Designing a minibinder for a Prevotellaceae nucleotidyltransferase family protein

The target is a nucleotidyltransferase family protein from Prevotellaceae, or possibly one domain of it: MKTQTIKDLFNLLKTALWQDKQYVKNIADVDWNCLYDLAKEQCVVALIADSFIFLTPKQYDSKGSMKWACYVIKQERENRIMNVSVGKVFGLLKEMGLSPILMKGQAFAANYPFPLHRQCGDIDVYFKNHNDCYKAVAWAKKKDKTAAISDDNKRDNQHFCFTLNRNIIELHYHLCLFENRTLQKRLQRIIDEEFDNNEPCFVDIEGEQTETVPPTLSVLHQIIHISKHLLAAGIGLRQLCDLALYLDKYHSVIDKEKLNTYLNELQLVNVTESIGYILVNKLGLKADLLPFKMNKQYADFLLNEVFKGGNFGRKNVTYREGKNRLQRKILSVFYFYKRCRKYKHLMPMEAKSFFLNKISLNIKLITKHHY

The starting minibinder is: MEEKAEKLAEEIVKNSKNLQEAQYKLREKYDKEEPKRNDSKSKLEEFTYFFFLARLRIRKKYYELKEK

Every structure and binding effect described here is a computed prediction, not a measurement.

Do p.Lys32Arg, p.Tyr49Lys and p.Arg55Leu reduce the binder's affinity for the target? Prediction: no, they leave it about as it is, and the starting design remains the parent sequence. Binder position 32 makes no lasting contact either way. Like the tyrosine it replaces, Lys49 lies against target Met66, and it hydrogen bonds to target Ser65. Leu55 gives up a salt bridge to target Glu76, but binder Arg27 takes it over, which may offset the loss.

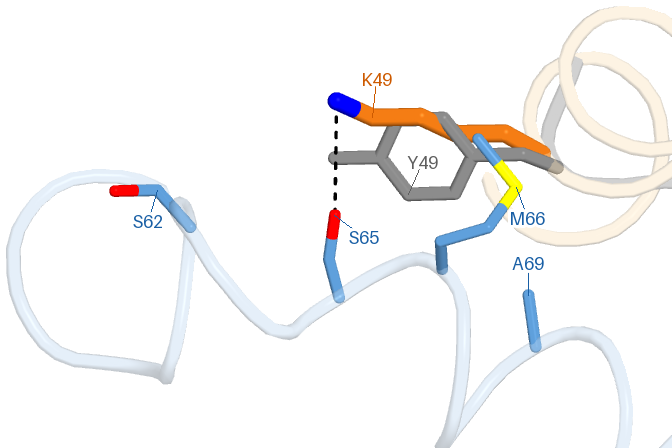
The p.Tyr49Lys change beside target Ser65 and Met66, with the old side chain gray, the new one orange and target residues blue. In every panel, a dashed line is a polar contact in that particular model; a bond that most other predictions lack is treated as absent in the text.

Is complex formation favoured or disfavoured by p.Tyr30Leu with p.Phe52Leu? Prediction: strongly disfavoured. In the parent sequence, Tyr30 on the second helix hydrogen bonds to target Arg77, and Phe52 on the third rests against the target's own Phe52, Ala69 and Val72. Leucine can neither make that bond nor supply a broad ring, though the candidate's placement is too uncertain to show which matters.

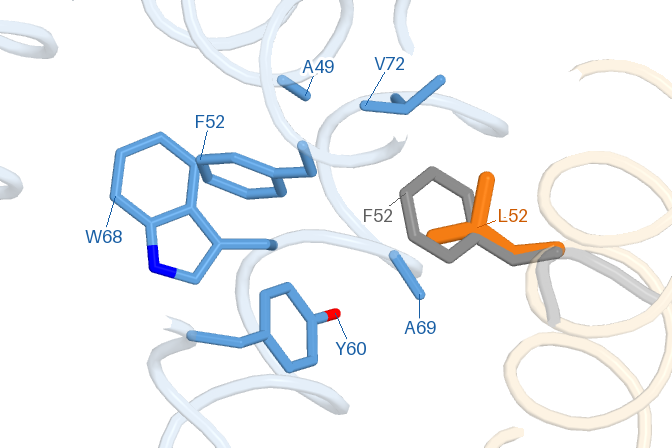
The p.Phe52Leu change among target Phe52, Ala69 and Val72.

Compared with the parent sequence, does the candidate with p.Glu46Val, p.Phe52Val and p.Arg59Trp bind better? Prediction: no, binding declines sharply, and no reliable arrangement emerges. Binder Glu46 only grazes target Met66, so the likelier causes are the small valine at 52 or the bulky tryptophan replacing Arg59, which lies against target Phe114.

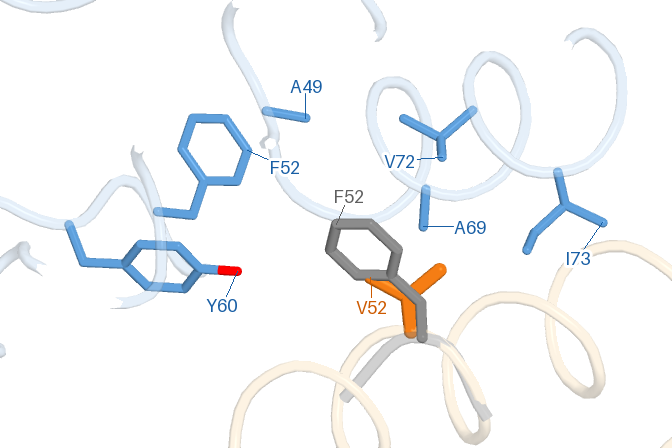
The p.Phe52Val change, laid onto the parent's pose, near target Phe52, Ala69 and Val72.

Do p.Tyr30Phe, p.Phe52Ile and p.Leu56Val lower affinity? Prediction: yes, greatly, and the binder's position is again uncertain. Binder position 30 loses the hydroxyl suited to bonding with target Arg77. Binder Phe52 and Leu56, a helical turn apart, both touch target Phe52, and Leu56 also reaches target Ile53. Shrinking both may leave this hydrophobic patch poorly covered.

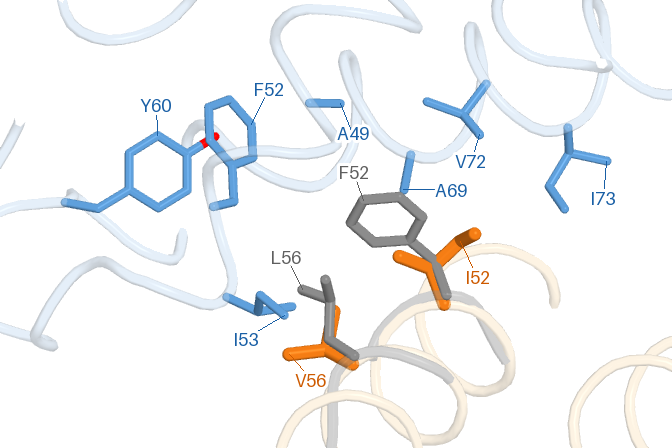
The p.Phe52Ile and p.Leu56Val changes near target Phe52, Ile53, Ala69 and Val72.

Do p.Phe52Tyr and p.Tyr63Phe favour or disfavour the complex? Prediction: they disfavour it. Binder Tyr52 keeps target Ala69 and Val72 but loses target Phe52, perhaps because its hydroxyl fits poorly in nonpolar surroundings. Further along the helix, Phe63 keeps the contact with target Phe54 and adds Ile53, yet the pair is still a net loss.

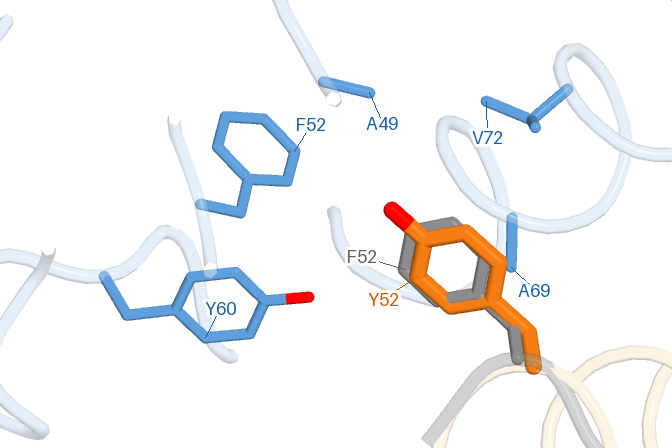
The p.Phe52Tyr change beside target Phe52, Ala69 and Val72.

Is binding improved over the parent sequence by p.Phe52Glu with p.Leu56Arg? Prediction: no, it declines. Of the ring's three partners, binder Glu52 retains only target Ala69. Arg56 still lies along target Phe52 and Ile53 and adds a hydrogen bond to target Tyr60. That may soften the cost of putting a charge on a hydrophobic surface.

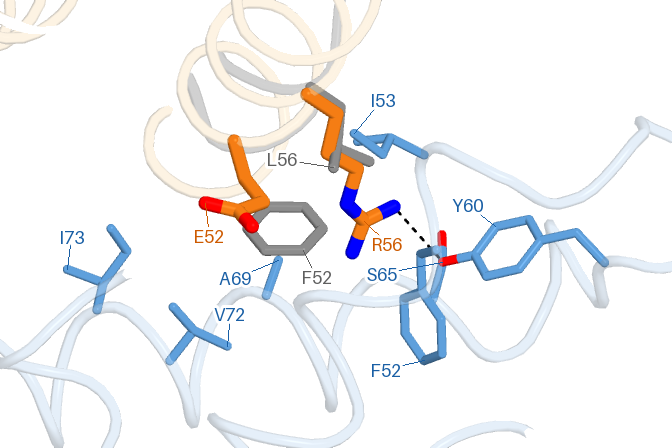
The p.Leu56Arg and p.Phe52Glu changes near target Phe52, Ile53, Tyr60 and Ala69.

Does combining p.Glu45Met with p.Phe52Tyr weaken binding? Prediction: yes, it does. Binder Met45 touches target Met66 and Cys70 just as glutamate does, while Tyr52 again loses target Phe52. The same loss in two different pairings points to the tyrosine, although it is never tested alone.

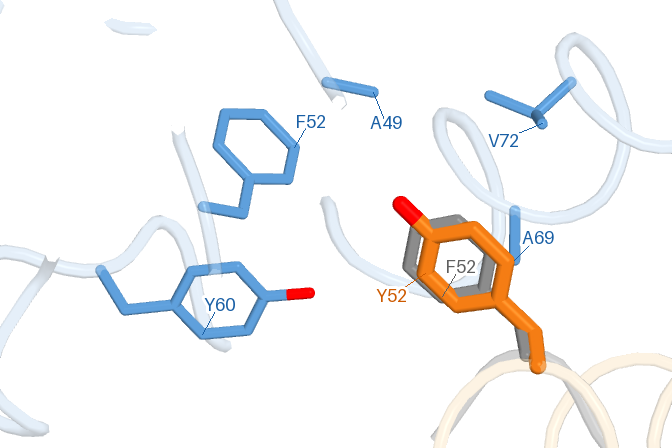
The p.Phe52Tyr change with target Ala49, Phe52, Ala69 and Val72.

Is association helped or hindered by p.Tyr49Ile with p.Leu56Gly? Prediction: greatly hindered, with no dependable model of the complex. In the parent sequence, Tyr49 covers target Ser65 and Met66, and Leu56 covers target Phe52 and Ile53. Isoleucine has less reach than tyrosine, while glycine removes a side chain altogether and tends to loosen helices. Either could contribute.

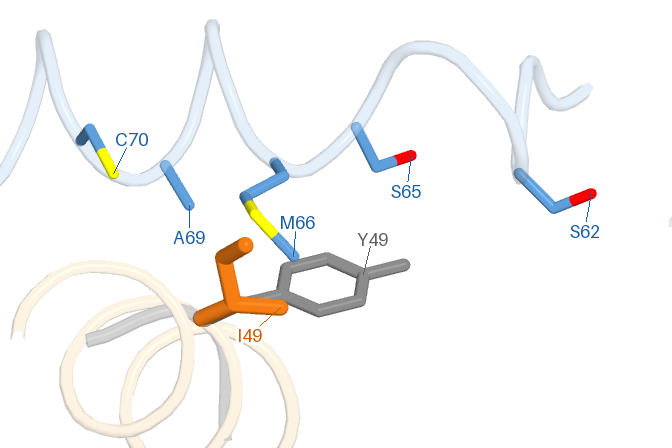
The p.Tyr49Ile change, laid onto the parent's pose, beside target Ser65 and Met66.

Does the candidate with p.Glu34Arg and p.Arg55Leu bind better than the parent sequence? Prediction: yes, binding improves, and this becomes the new parent sequence. Both changes remove salt bridges: Arg34, in a binder loop, now sits near the like charge of target Arg77, and Leu55 only brushes target Glu76. Other binder residues step in. Asp31 pairs with Arg77 and Arg27 with Glu76, while Tyr30 trades its hydrogen bond for contact with target Ile73. The first candidate rearranges similarly without a gain, so these contacts do not fully explain the improvement.

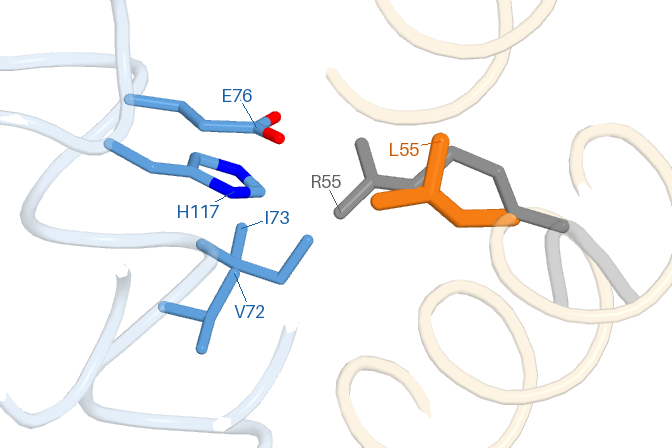
The p.Arg55Leu change near target Val72, Ile73, Glu76 and His117.

Do p.Asn18Asp, p.Thr48Asp and p.Phe52Leu reduce affinity? Prediction: yes, by a wide margin. Binder position 18 has no persistent contact before or after. Asp48 keeps threonine's contacts with target Cys70 and Ile73 and adds Ala69, but brings a charge to these nonpolar neighbours. Leu52 holds only target Ala69, where the parent's ring also reaches Ala49, Phe52 and Val72. Binder Arg59 loses a salt bridge to target Glu76 too. Thinner hydrophobic packing is a plausible cause.

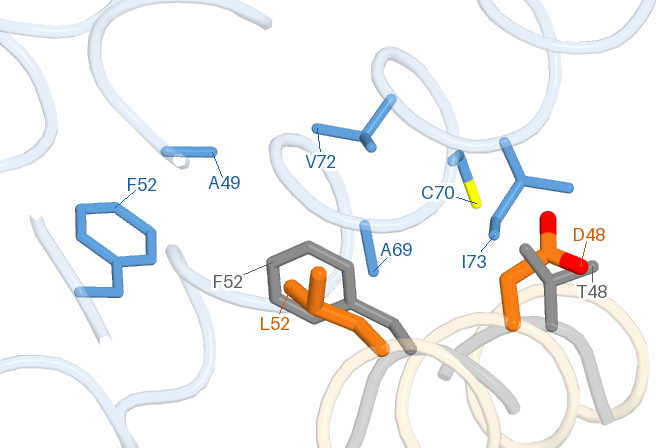
The p.Phe52Leu and p.Thr48Asp changes near target Phe52, Ala69, Cys70 and Ile73.

Is complex formation favoured by p.Gln23Leu with p.Arg27Gly? Prediction: no, it is disfavoured. On the second helix, Leu23 settles against target Phe114, which glutamine only skims, but Gly27 cannot keep the salt bridge to target Glu76. Binder Arg59 moves from target Glu76 and His117 toward Asp50. Glu76 thus loses two charged partners, probably more than the new packing repays.

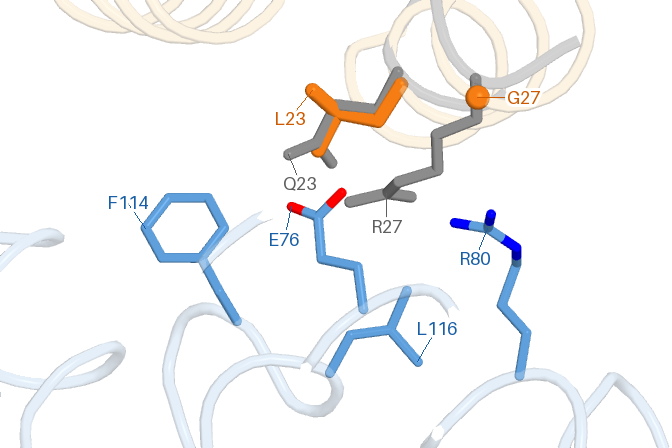
The p.Arg27Gly and p.Gln23Leu changes near target Glu76, Arg80 and Phe114.

Against the parent sequence, is binding better with p.Gln23Phe, p.Leu55Val and p.Arg59Lys? Prediction: no, it is far weaker, and the complex cannot be modelled with confidence. The parent's Gln23 and Leu55 touch the target only lightly, whereas Arg59 bridges to target Asp50 and Glu76, hydrogen bonds to His117 and leans on Phe114. Lysine may not sustain that network, phenylalanine may crowd it, and valine suits a helix less well than leucine.

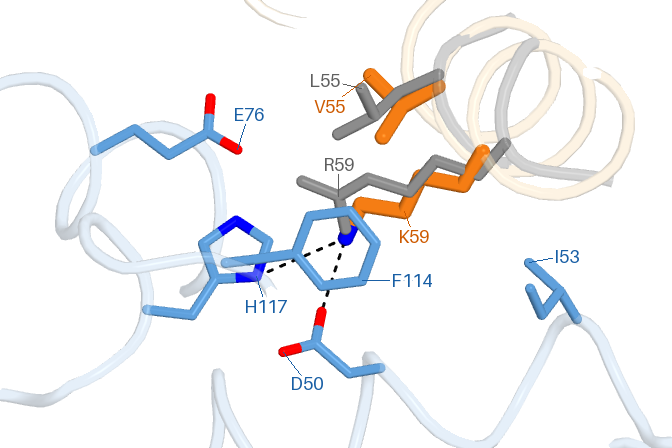
The p.Arg59Lys and p.Leu55Val changes near target Asp50, Glu76, Phe114 and His117.

Do p.Arg27Ala, p.Tyr49Lys and p.Leu65Met cost the binder affinity? Prediction: yes, a great deal. Binder position 65 has no stable contact with either side chain. Lys49 keeps target Met66 but loses Ser65. Ala27 drops the salt bridge to target Glu76, and binder Arg59 again lets go of Glu76 and His117. Since Lys49 is tolerated in the first candidate, leaving Glu76 without these partners looks the likelier problem.

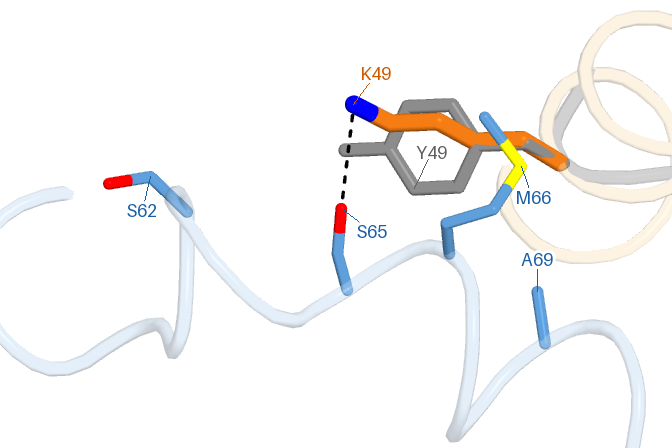
The p.Tyr49Lys change beside target Ser65, Met66 and Ala69.

Is the complex favoured or disfavoured by p.Leu19Ala, p.Arg27Gly and p.Arg59Gln? Prediction: favoured, and all three pass into the new parent sequence. Ala19 gives up a faint contact with target Phe114. Gly27 loses the salt bridge to target Glu76, but its backbone hydrogen bonds to target Arg80. Gln59 makes fewer links than arginine, yet hydrogen bonds to target Asp50 and stays against Phe114. Binder Gln23 now hydrogen bonds to Glu76 and nestles against it and target Leu116. This substitute partner may explain why Gly27 fares better here than alongside Leu23, though no change is isolated.

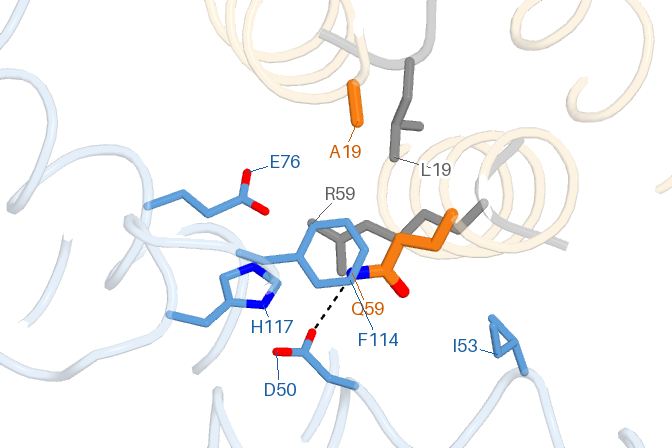
The p.Arg59Gln and p.Leu19Ala changes near target Asp50, Glu76, Phe114 and His117.

Does the candidate with p.Gln23Ile, p.Arg34Gln and p.Gln59Lys improve on the parent sequence? Prediction: no, binding is on a par, and the parent sequence stays. Ile23 exchanges hydrogen bonds to target Glu76 and His117 for contact with Phe114. Gln34 removes the like charge near target Arg77. Lys59 forms a salt bridge with target Asp50 and touches Phe114 and His117, while binder Leu55 closes against Glu76 and His117. Gains and losses appear to balance, so neither Gln23 nor a polar partner for Glu76 seems indispensable.

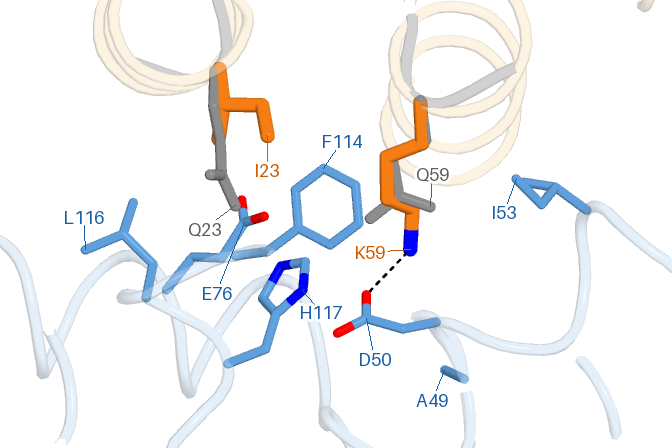
The p.Gln59Lys and p.Gln23Ile changes near target Asp50, Glu76, Phe114 and His117.

The best design overall carries p.Leu19Ala, p.Arg27Gly, p.Glu34Arg, p.Arg55Leu and p.Arg59Gln. It is predicted to bind far better than the start, with a confidently modelled interface: MEEKAEKLAEEIVKNSKNAQEAQYKLGEKYDKERPKRNDSKSKLEEFTYFFFLALLRIQKKYYELKEK

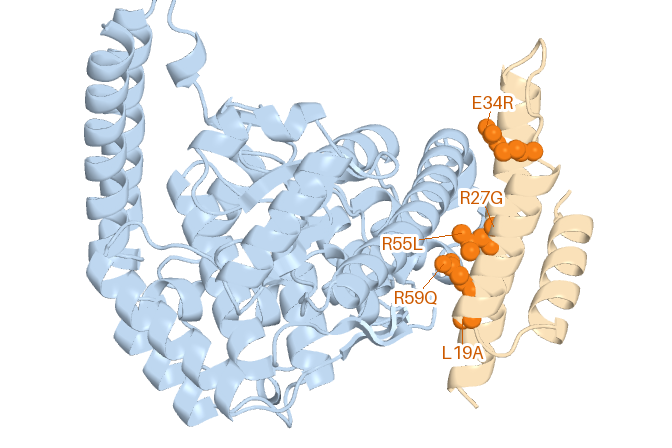
The final complex, with the target pale blue, the binder pale orange and side chains that differ from the start as orange spheres.

For this target, the predictions favour a hydrophobic core on the binder's third helix, centred on phenylalanine at 52 against target Ala49, Phe52, Ala69 and Val72. Every candidate replacing it fares worse, although each carries other changes. Around it, the best design keeps Leu56 and Tyr63 over target Phe52, Ile53 and Phe54, and Glu45, Thr48 and Tyr49 along the target helix from Ser65 to Ile73. Smaller side chains at 56 and aspartate at 48 appear only in much weaker predicted binders.

At the polar edge, the predictions favour an acid at binder position 31 for target Arg77 and Arg80, and glutamine or, in some combinations, lysine at 59 for target Asp50. Binder Tyr24 adds hydrogen bonds to target Asn83 and Glu206, though it is never varied. Glycine at 27 does well when binder Gln23 or Leu55 lies against target Glu76. The main things to avoid appear to be thinning the hydrophobic core and stripping Glu76 of its partners with nothing in their place.